# Substitutions in an antibody Fv against a sigma-70 region 4 domain

This site asks a binder to cover nonpolar patches on a largely helical surface while accommodating acidic and basic side chains that lie close together. A charge placed to pair with one of them can easily end up beside another of its own sign. The target is an RNA polymerase sigma-70 region 4 domain-containing protein from Desulfosporosinus, possibly just one domain of it. All structures and binding effects described here are computed predictions, not measurements.

Target sequence: MYDNNKIINAMEKCLNNSERTIFKARHGIESVPMTLEQLCSHFNISRDVLKSIESKVLRYLEQEEN

Starting Fv: VH: QVQLVQSGAEVKKPGSSVKVSCKASGGTFRRFTISWVRQAPGQGLEWMGWIDIVFGRTNYAQKFQGRVIITADESSNTAYMELNSLKSEDTAVYYCAKLQDYTPFDVDDDLDGLIDIWGQGTMVTVSS VL: DIVLTQTPLSLPVSLGDQASISCRSSQSLVDSDGNSYLHWYLQKPGQSPKLLIYKASNRASGVPDRFSGSGSGTDFTLKISRVEAEDLGVYFCSQSLDEDISTFGAGTKLELK

Computed backbone of the complex, before any changes:
Amino acid sequence: MYDNNKIINAMEKCLNNSERTIFKARHGIESVPMTLEQLCSHFNISRDVLKSIESKVLRYLEQEEN
Amino acid sequence: QVQLVQSGAEVKKPGSSVKVSCKASGGTFRRFTISWVRQAPGQGLEWMGWIDIVFGRTNYAQKFQGRVIITADESSNTAYMELNSLKSEDTAVYYCAKLQDYTPFDVDDDLDGLIDIWGQGTMVTVSS
Amino acid sequence: DIVLTQTPLSLPVSLGDQASISCRSSQSLVDSDGNSYLHWYLQKPGQSPKLLIYKASNRASGVPDRFSGSGSGTDFTLKISRVEAEDLGVYFCSQSLDEDISTFGAGTKLELK
């Protein structure tokens, strides 16, 4: 489990602006978190797009740990 | 191969608490989402909540909001479910289960939200 | 909340019979990707549930081809072409369209006559 400061730094470093907006909305960063259904409807994206974004953040966090 | 092994059966009095452990072996524990589901004798499956370990996010079923606490300890690869203020109707088998892994490179085989590995279950009996 | 209704609740069979189990959802389970997020599990006596079918019609790894799933949207069917003794147990449908809330059908007990 990573602390919030590490997660925020990772999303700022490895995501573009549109990806950050989606990630923040899903994880409740500066807002109330959206459900998966709300997120996909609101941003007109598939759940695959969300999972790709989350994978980028996870991969960054794992690489930085080493 | 991922395996989930749960703590042993417990007998509890009404008003007390229970904390069930779920130890993972195989895979990368921090990547897991661990879900907790219970089954009262002769009844169906009832979802309680989940934890997304990498991001530390929990989500609880409304029925259990305020009584359930789901946690994880990466040092021991163990997730926990604590249920407080027990009643006789909380008598059930409690399962931990793992949702399908993130696969950063396999977007085409998306099984997200799908439970693919279950623990063996922990019987919790609440009686006077 | 999505409600899943299974029928029948009990299905007595003889070995070698074809069996058919229905699951109906209170709302569509189709996501923007066109897939129906409805899954089937088998719980054998004294065991944890095990995945059989995902996204309506896809067999999980190691599941025999006598199991087939069909349907889309709100109405789904699991069929077993020739029931074997190892197929006995309780079958559950489940949805993952709303990943934040898991929903299960009440179960269908497949049992010998």

HC and LC mark the binder's heavy and light chains, and residues without a prefix belong to the target. Numbering runs sequentially along each chain.

In the starting model, HC CDR1 and CDR2 meet the target's N-terminus and the helical surface around H27 and L58, while HC CDR3 lies along the stretch from K51 to R59. The LC loops face R26, T35 to E37, and R47. Each design is made from, and compared with, the best design so far.

1. The LC V30→L substitution is predicted to be roughly neutral for binding. Neither valine nor leucine makes a lasting contact with the target from this CDR1 position, so the extra carbon has no obvious surface to cover. The starting Fv remains the best design so far.

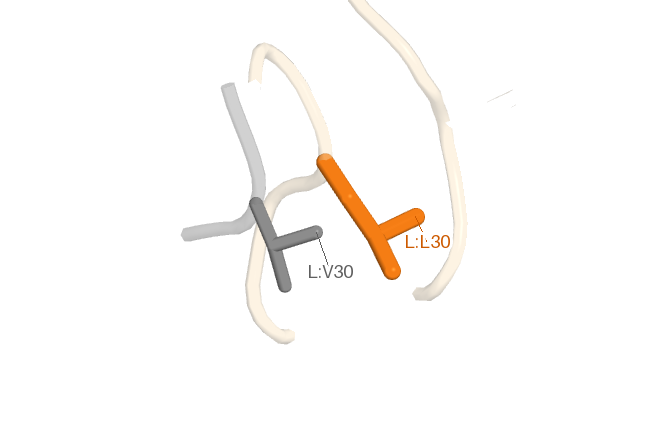
LC V30→L has no target residue near enough to draw; in the close-ups, the old side chain is gray, the new one orange and target residues blue. Each close-up shows one of several predicted models, with close polar atoms joined by dashes; the description keeps to bonds found in a majority of the models.

2. Should HC R31→I and LC Y37→L be adopted, the target is expected to be held far more weakly. Both lie in CDR1 loops: HC R31 rests on L58 and forms a salt bridge with E62, while LC Y37 lies against R47. The variant cannot be placed reliably on the target. Losing the charge pair is a plausible cause, but the substitutions are not separated here, and neither is kept.

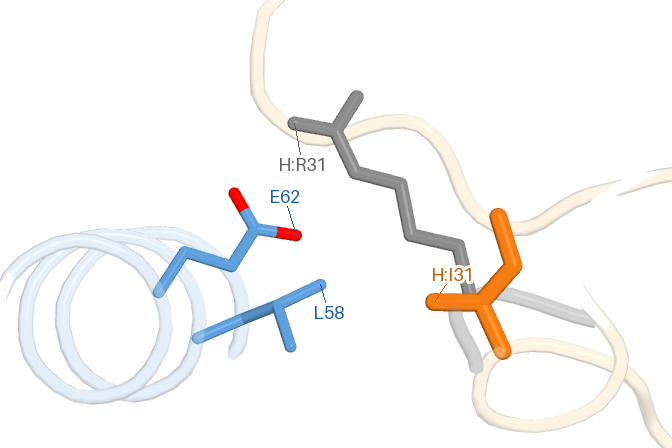
HC R31→I is shown with target L58 and E62.

3. With HC R30→S and LC D100→P, predicted affinity stays about where it was. Serine gives up the arginine's hydrogen bond and packing with Y2 and its salt bridge to E65. In LC CDR3, proline still touches T35 but loses the aspartate's bonds to R26 and the L36 backbone. New hydrogen bonds, from HC R57 to N4 and LC D98 to T35, may compensate. The pair is not carried forward.

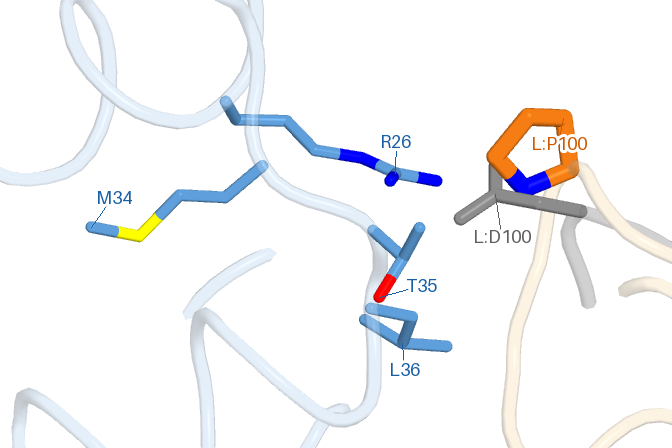
LC D100→P is shown with target R26, M34, T35 and L36.

4. Should the binder carry LC Y37→L and LC D100→E, its modelled affinity will hold roughly steady. Leucine only grazes R47, where tyrosine lay against it. The longer glutamate keeps contact with T35 but loses R26 and the L36 backbone, and LC E99 loses its salt bridge to K51. These contacts seem dispensable in this setting, but nothing is gained, and the starting Fv stays.

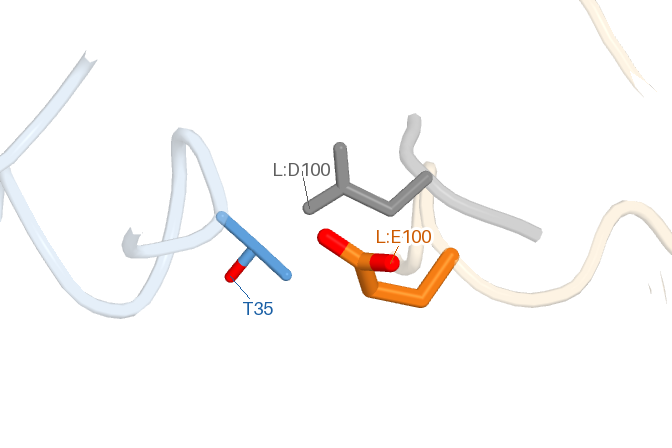
LC D100→E is shown with target T35, the old binder superimposed on the new pose.

5. The combination of HC R30→N and HC P104→L is predicted to hurt binding. It removes the arginine that engages Y2 and E65 and the CDR3 proline that sits on S55. No dependable model of the complex results, so the new contacts are unknown and the loss cannot be assigned to either substitution. Both are dropped.

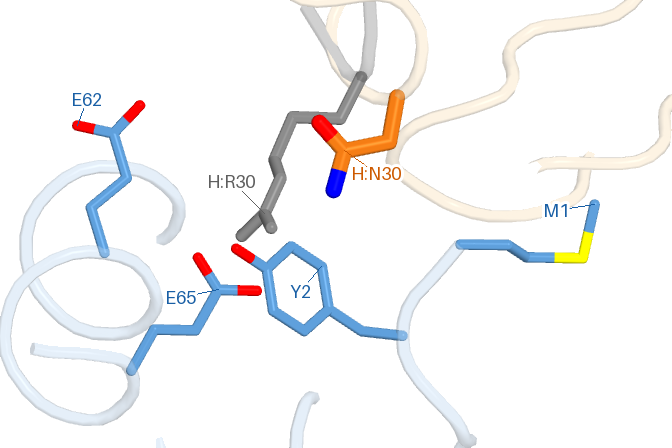
HC R30→N is shown with target M1, Y2, E62 and E65.

6. If HC G56→P and HC R57→I are adopted, the predicted hold on the target is much weaker. In CDR2, the glycine only brushes M1, and the arginine sits near the similarly charged R26. The variant's position on the target is uncertain. Proline forbids many backbone angles that glycine allows and might distort the loop, though the isoleucine could also contribute. Neither is retained.

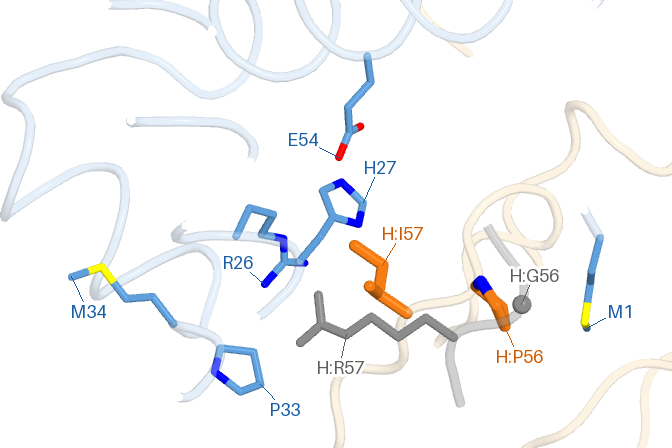
HC G56→P and HC R57→I are shown with target M1, R26, H27, P33, M34 and E54.

7. With HC R31→N and HC F55→V, computed affinity falls sharply. HC F55 reaches from CDR2 into a patch formed by I7, F23, H27, E54 and V57, and HC R31 pairs with E62. Valine is probably too small to fill that patch, and asparagine cannot form a salt bridge. Either could matter, but there is no trustworthy pose to inspect, and the starting Fv remains the best design so far.

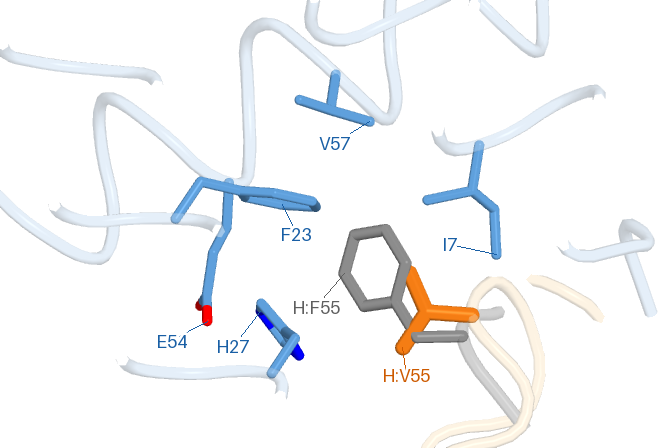
HC F55→V is shown with target I7, F23, H27, E54 and V57.

8. Should the binder carry HC P104→N and LC D31→E, its affinity is expected to change little. Asparagine merely skims K51 and S55, where proline packed against S55. Glutamate preserves the salt bridge from LC CDR1 to R47 and adds a hydrogen bond to that residue's backbone. Small gains and losses appear to cancel, and the pair is set aside.

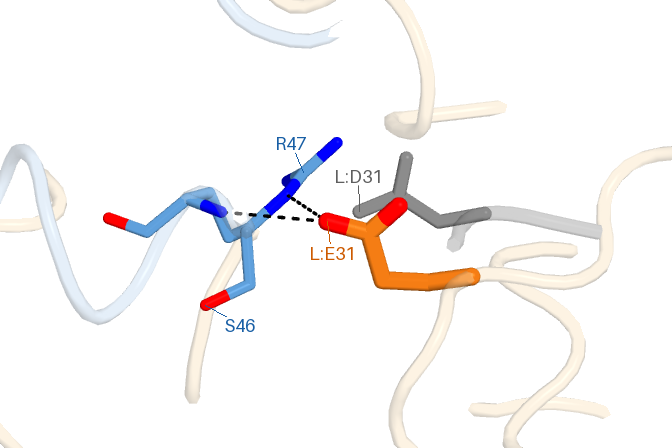
LC D31→E is shown with target S46 and R47.

9. Together, HC R57→S and LC E99→L are about neutral for predicted binding. Serine removes the positive charge near R26 and forms a hydrogen bond to H27. In LC CDR3, leucine stays on L36 but gives up the glutamate's salt bridges to R47 and K51. A gain on one chain may mask a loss on the other, although this design cannot establish that. Neither is kept.

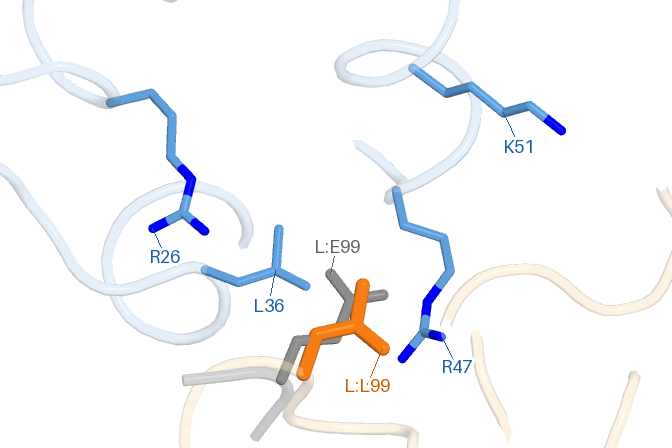
LC E99→L is shown with target R26, L36, R47 and K51.

10. Should HC R57→T be adopted, the target is predicted to be held more tightly. Like serine, threonine takes the positive charge away from R26 and offers H27 a hydrogen bond, this time with no accompanying substitution. Relief of repulsion and a well-placed hydroxyl are the likely reasons. Elsewhere, K51 switches its salt bridge from LC E99 to HC D112. This becomes the best design so far.

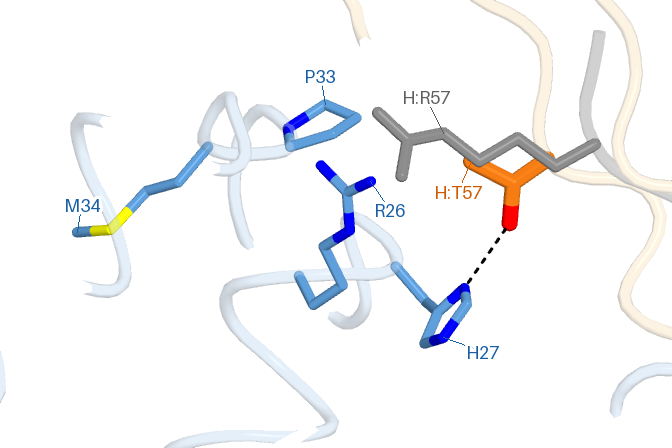
HC R57→T is shown with target R26, H27, P33 and M34.

11. With LC D98→E, modelled affinity stays essentially where it was. The CDR3 aspartate forms hydrogen bonds to T35 and the L36 backbone while lying against the acidic E37. Glutamate loses those bonds and remains near E37, but LC E99 regains its salt bridge to K51, which may offset the loss. The substitution is not taken up here.

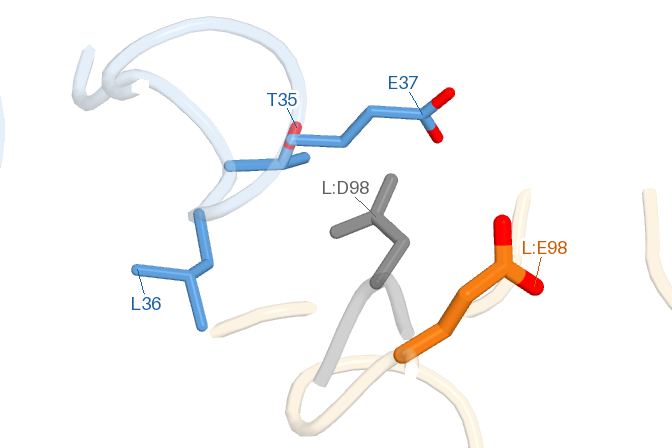
LC D98→E is shown with target T35, L36 and E37.

12. Should the binder carry HC T33→S and LC E99→Y, its predicted affinity will rise. HC position 33, in CDR1, has no persistent target contact before or after. Tyrosine keeps the packing on L36 while giving up the salt bridges that LC E99 makes in this background, to R26 and R47. An aromatic ring may suit the leucine surface, but an indirect effect of the serine cannot be excluded. Both enter the best design so far.

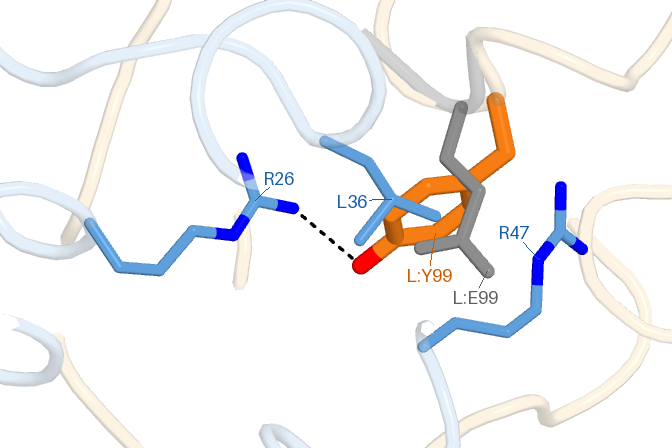
LC E99→Y is shown with target R26, L36 and R47.

13. The combination of HC F55→I and LC D31→E is predicted to hurt binding severely. Isoleucine still reaches I7 and H27 but loses the ring's contacts with F23, E54, V57 and L58. LC E31 keeps the salt bridge to R47 and was tolerated in design 8. Suspicion therefore falls mainly on the loss of the phenylalanine, whose broad face a branched side chain cannot reproduce. Both are discarded.

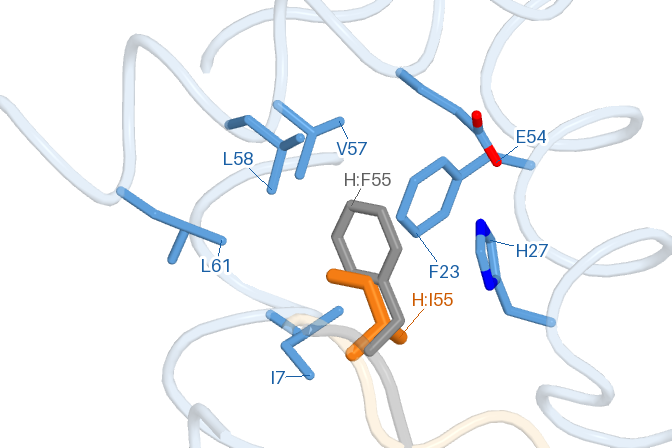
HC F55→I is shown with target I7, F23, H27, E54, V57, L58 and L61.

14. If HC I53→A is adopted, the target is expected to be held more weakly. This CDR2 isoleucine hardly touches M1, and the alanine variant actually gains a main-chain hydrogen bond to it. However, HC F55 and HC P104 both lose contact with L58, and LC D98 loses its bond to T35. The larger side chain may help position the neighbouring loops, and it stays.

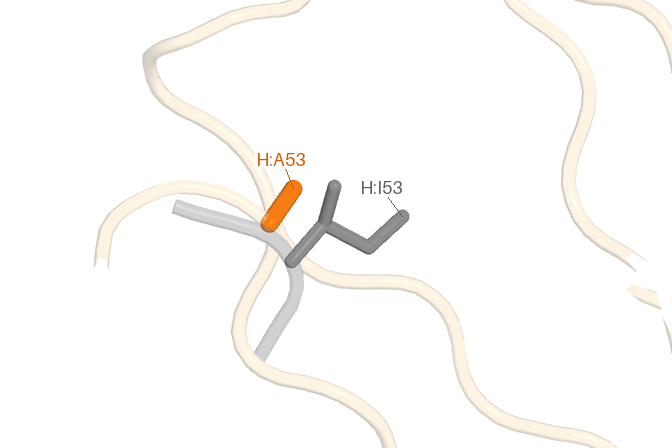
HC I53→A is shown with no target residue close enough to draw.

15. With HC T57→R and LC D100→E, predicted affinity falls steeply. Arginine returns a positive charge to the vicinity of R26 and forfeits the threonine's hydrogen bond to H27 and contact with P33. Glutamate still pairs with R26 but leaves T35 and the L36 backbone. Design 10 suggests that the reversion accounts for some of the loss, while the glutamate's share is unknown. Neither is carried forward.

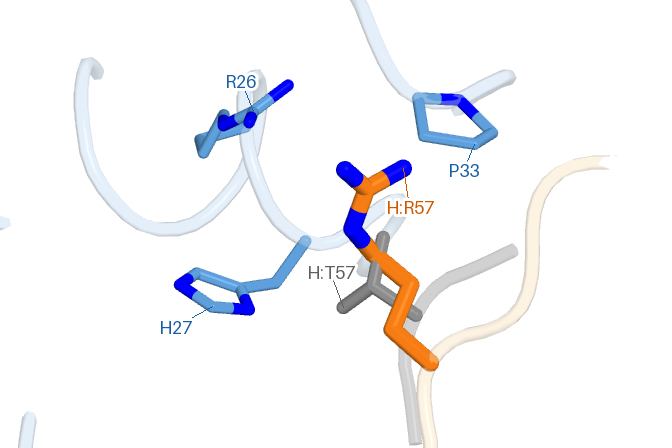
HC T57→R is shown with target R26, H27 and P33.

16. Should the binder carry HC I53→V, its computed affinity will hold about steady. Valine grazes M1 just as isoleucine does, and the other contacts are unchanged. Set beside the alanine result, this suggests that a branched nonpolar side chain is enough to support the loop. The best design so far keeps isoleucine.

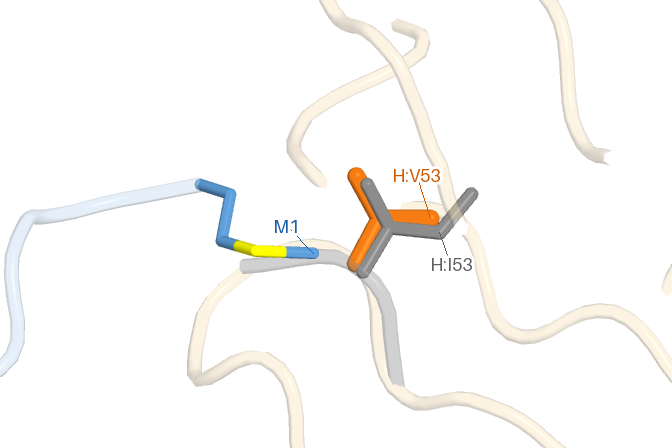
HC I53→V is shown with target M1.

17. The HC R30→P substitution is predicted to hurt binding. Proline makes none of the arginine's contacts with Y2 and E65, and HC F55 slips off L58, although HC I53 gains a backbone hydrogen bond to M1. Serine lost the same arginine contacts in design 3 without a net penalty, so either that design compensated for them or proline also strains CDR1. Arginine is retained.

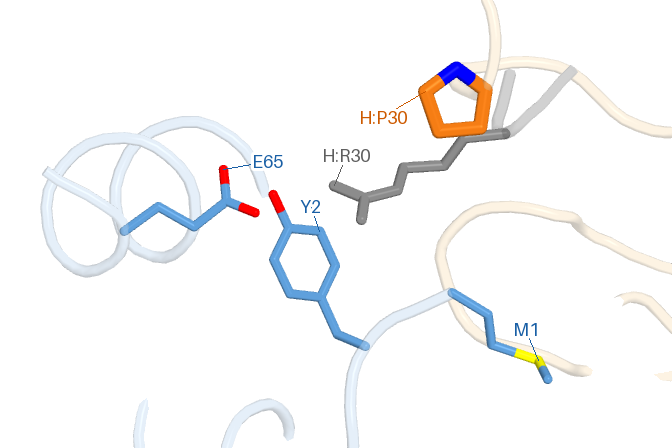
HC R30→P is shown with target M1, Y2 and E65.

18. Should HC Y102→F and LC D98→E be adopted, the target is predicted to be held more tightly. In HC CDR3, phenylalanine stays against K51 but lacks the hydroxyl that bonded to E54. LC E98 loses hydrogen bonds to T35 and the backbone of L36 and E37, and its charge sits near E37. LC S32 gains a hydrogen bond to D48, but other acidic groups also draw together, so the contacts do not readily explain the gain. LC D98→E alone was neutral in an earlier background, which points tentatively to the phenylalanine or to the combination. Both are kept.

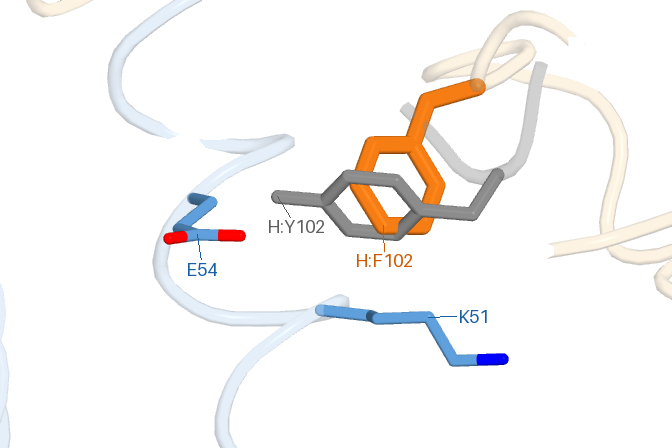
HC Y102→F is shown with target K51 and E54, the old binder superimposed on the new pose.

Design 18 is the best overall. It carries HC T33→S, HC R57→T, HC Y102→F, LC D98→E and LC E99→Y. Its interface is modelled with confidence, and its predicted binding is far better than that of the starting Fv.

Final Fv: VH: QVQLVQSGAEVKKPGSSVKVSCKASGGTFRRFSISWVRQAPGQGLEWMGWIDIVFGTTNYAQKFQGRVIITADESSNTAYMELNSLKSEDTAVYYCAKLQDFTPFDVDDDLDGLIDIWGQGTMVTVSS VL: DIVLTQTPLSLPVSLGDQASISCRSSQSLVDSDGNSYLHWYLQKPGQSPKLLIYKASNRASGVPDRFSGSGSGTDFTLKISRVEAEDLGVYFCSQSLEYDISTFGAGTKLELK

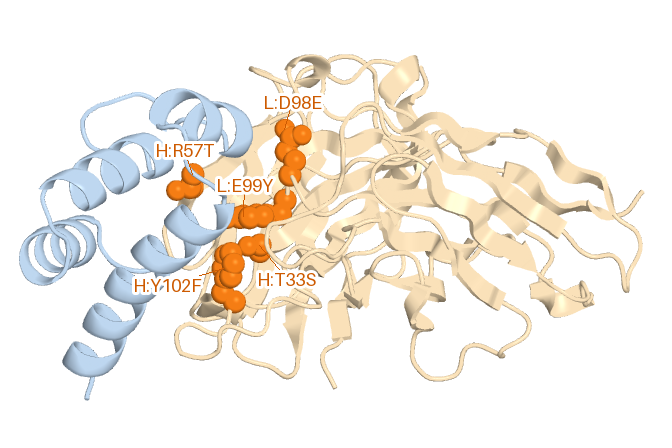
The whole final complex is shown with the target pale blue, the binder pale orange and the side chains that differ from the start as orange spheres.

The predictions favor a binder that sets an aromatic ring, HC F55, against I7, F23, H27, E54 and V57. Nearby they favor a small, neutral hydroxyl side chain, threonine, at HC 57 to meet H27, and isoleucine or valine at HC 53. HC V54 pairs its backbone with Y2, while HC R30 and HC R31 supply positive charges for E65 and E62. Both arginines look worth keeping, although HC R31 was only changed alongside other residues and serine was tolerated at HC 30 in one pairing.

Around R47 and K51, the favored model places acidic side chains at LC 31 and HC 112, with another at LC 100 for R26. Not every salt bridge appears necessary, since those of LC E99 and LC D100 could be given up without a net predicted cost. Tyrosine at LC 99 against L36 and R47, and phenylalanine at HC 102 against K51, belong to the favored design, though each arrived with a second substitution.

The predictions argue against a positive charge at HC 57 beside R26, alanine at HC 53 and proline at HC 30. On the less direct evidence of paired substitutions, they also disfavor a smaller aliphatic side chain at HC 55 and possibly proline at HC 56.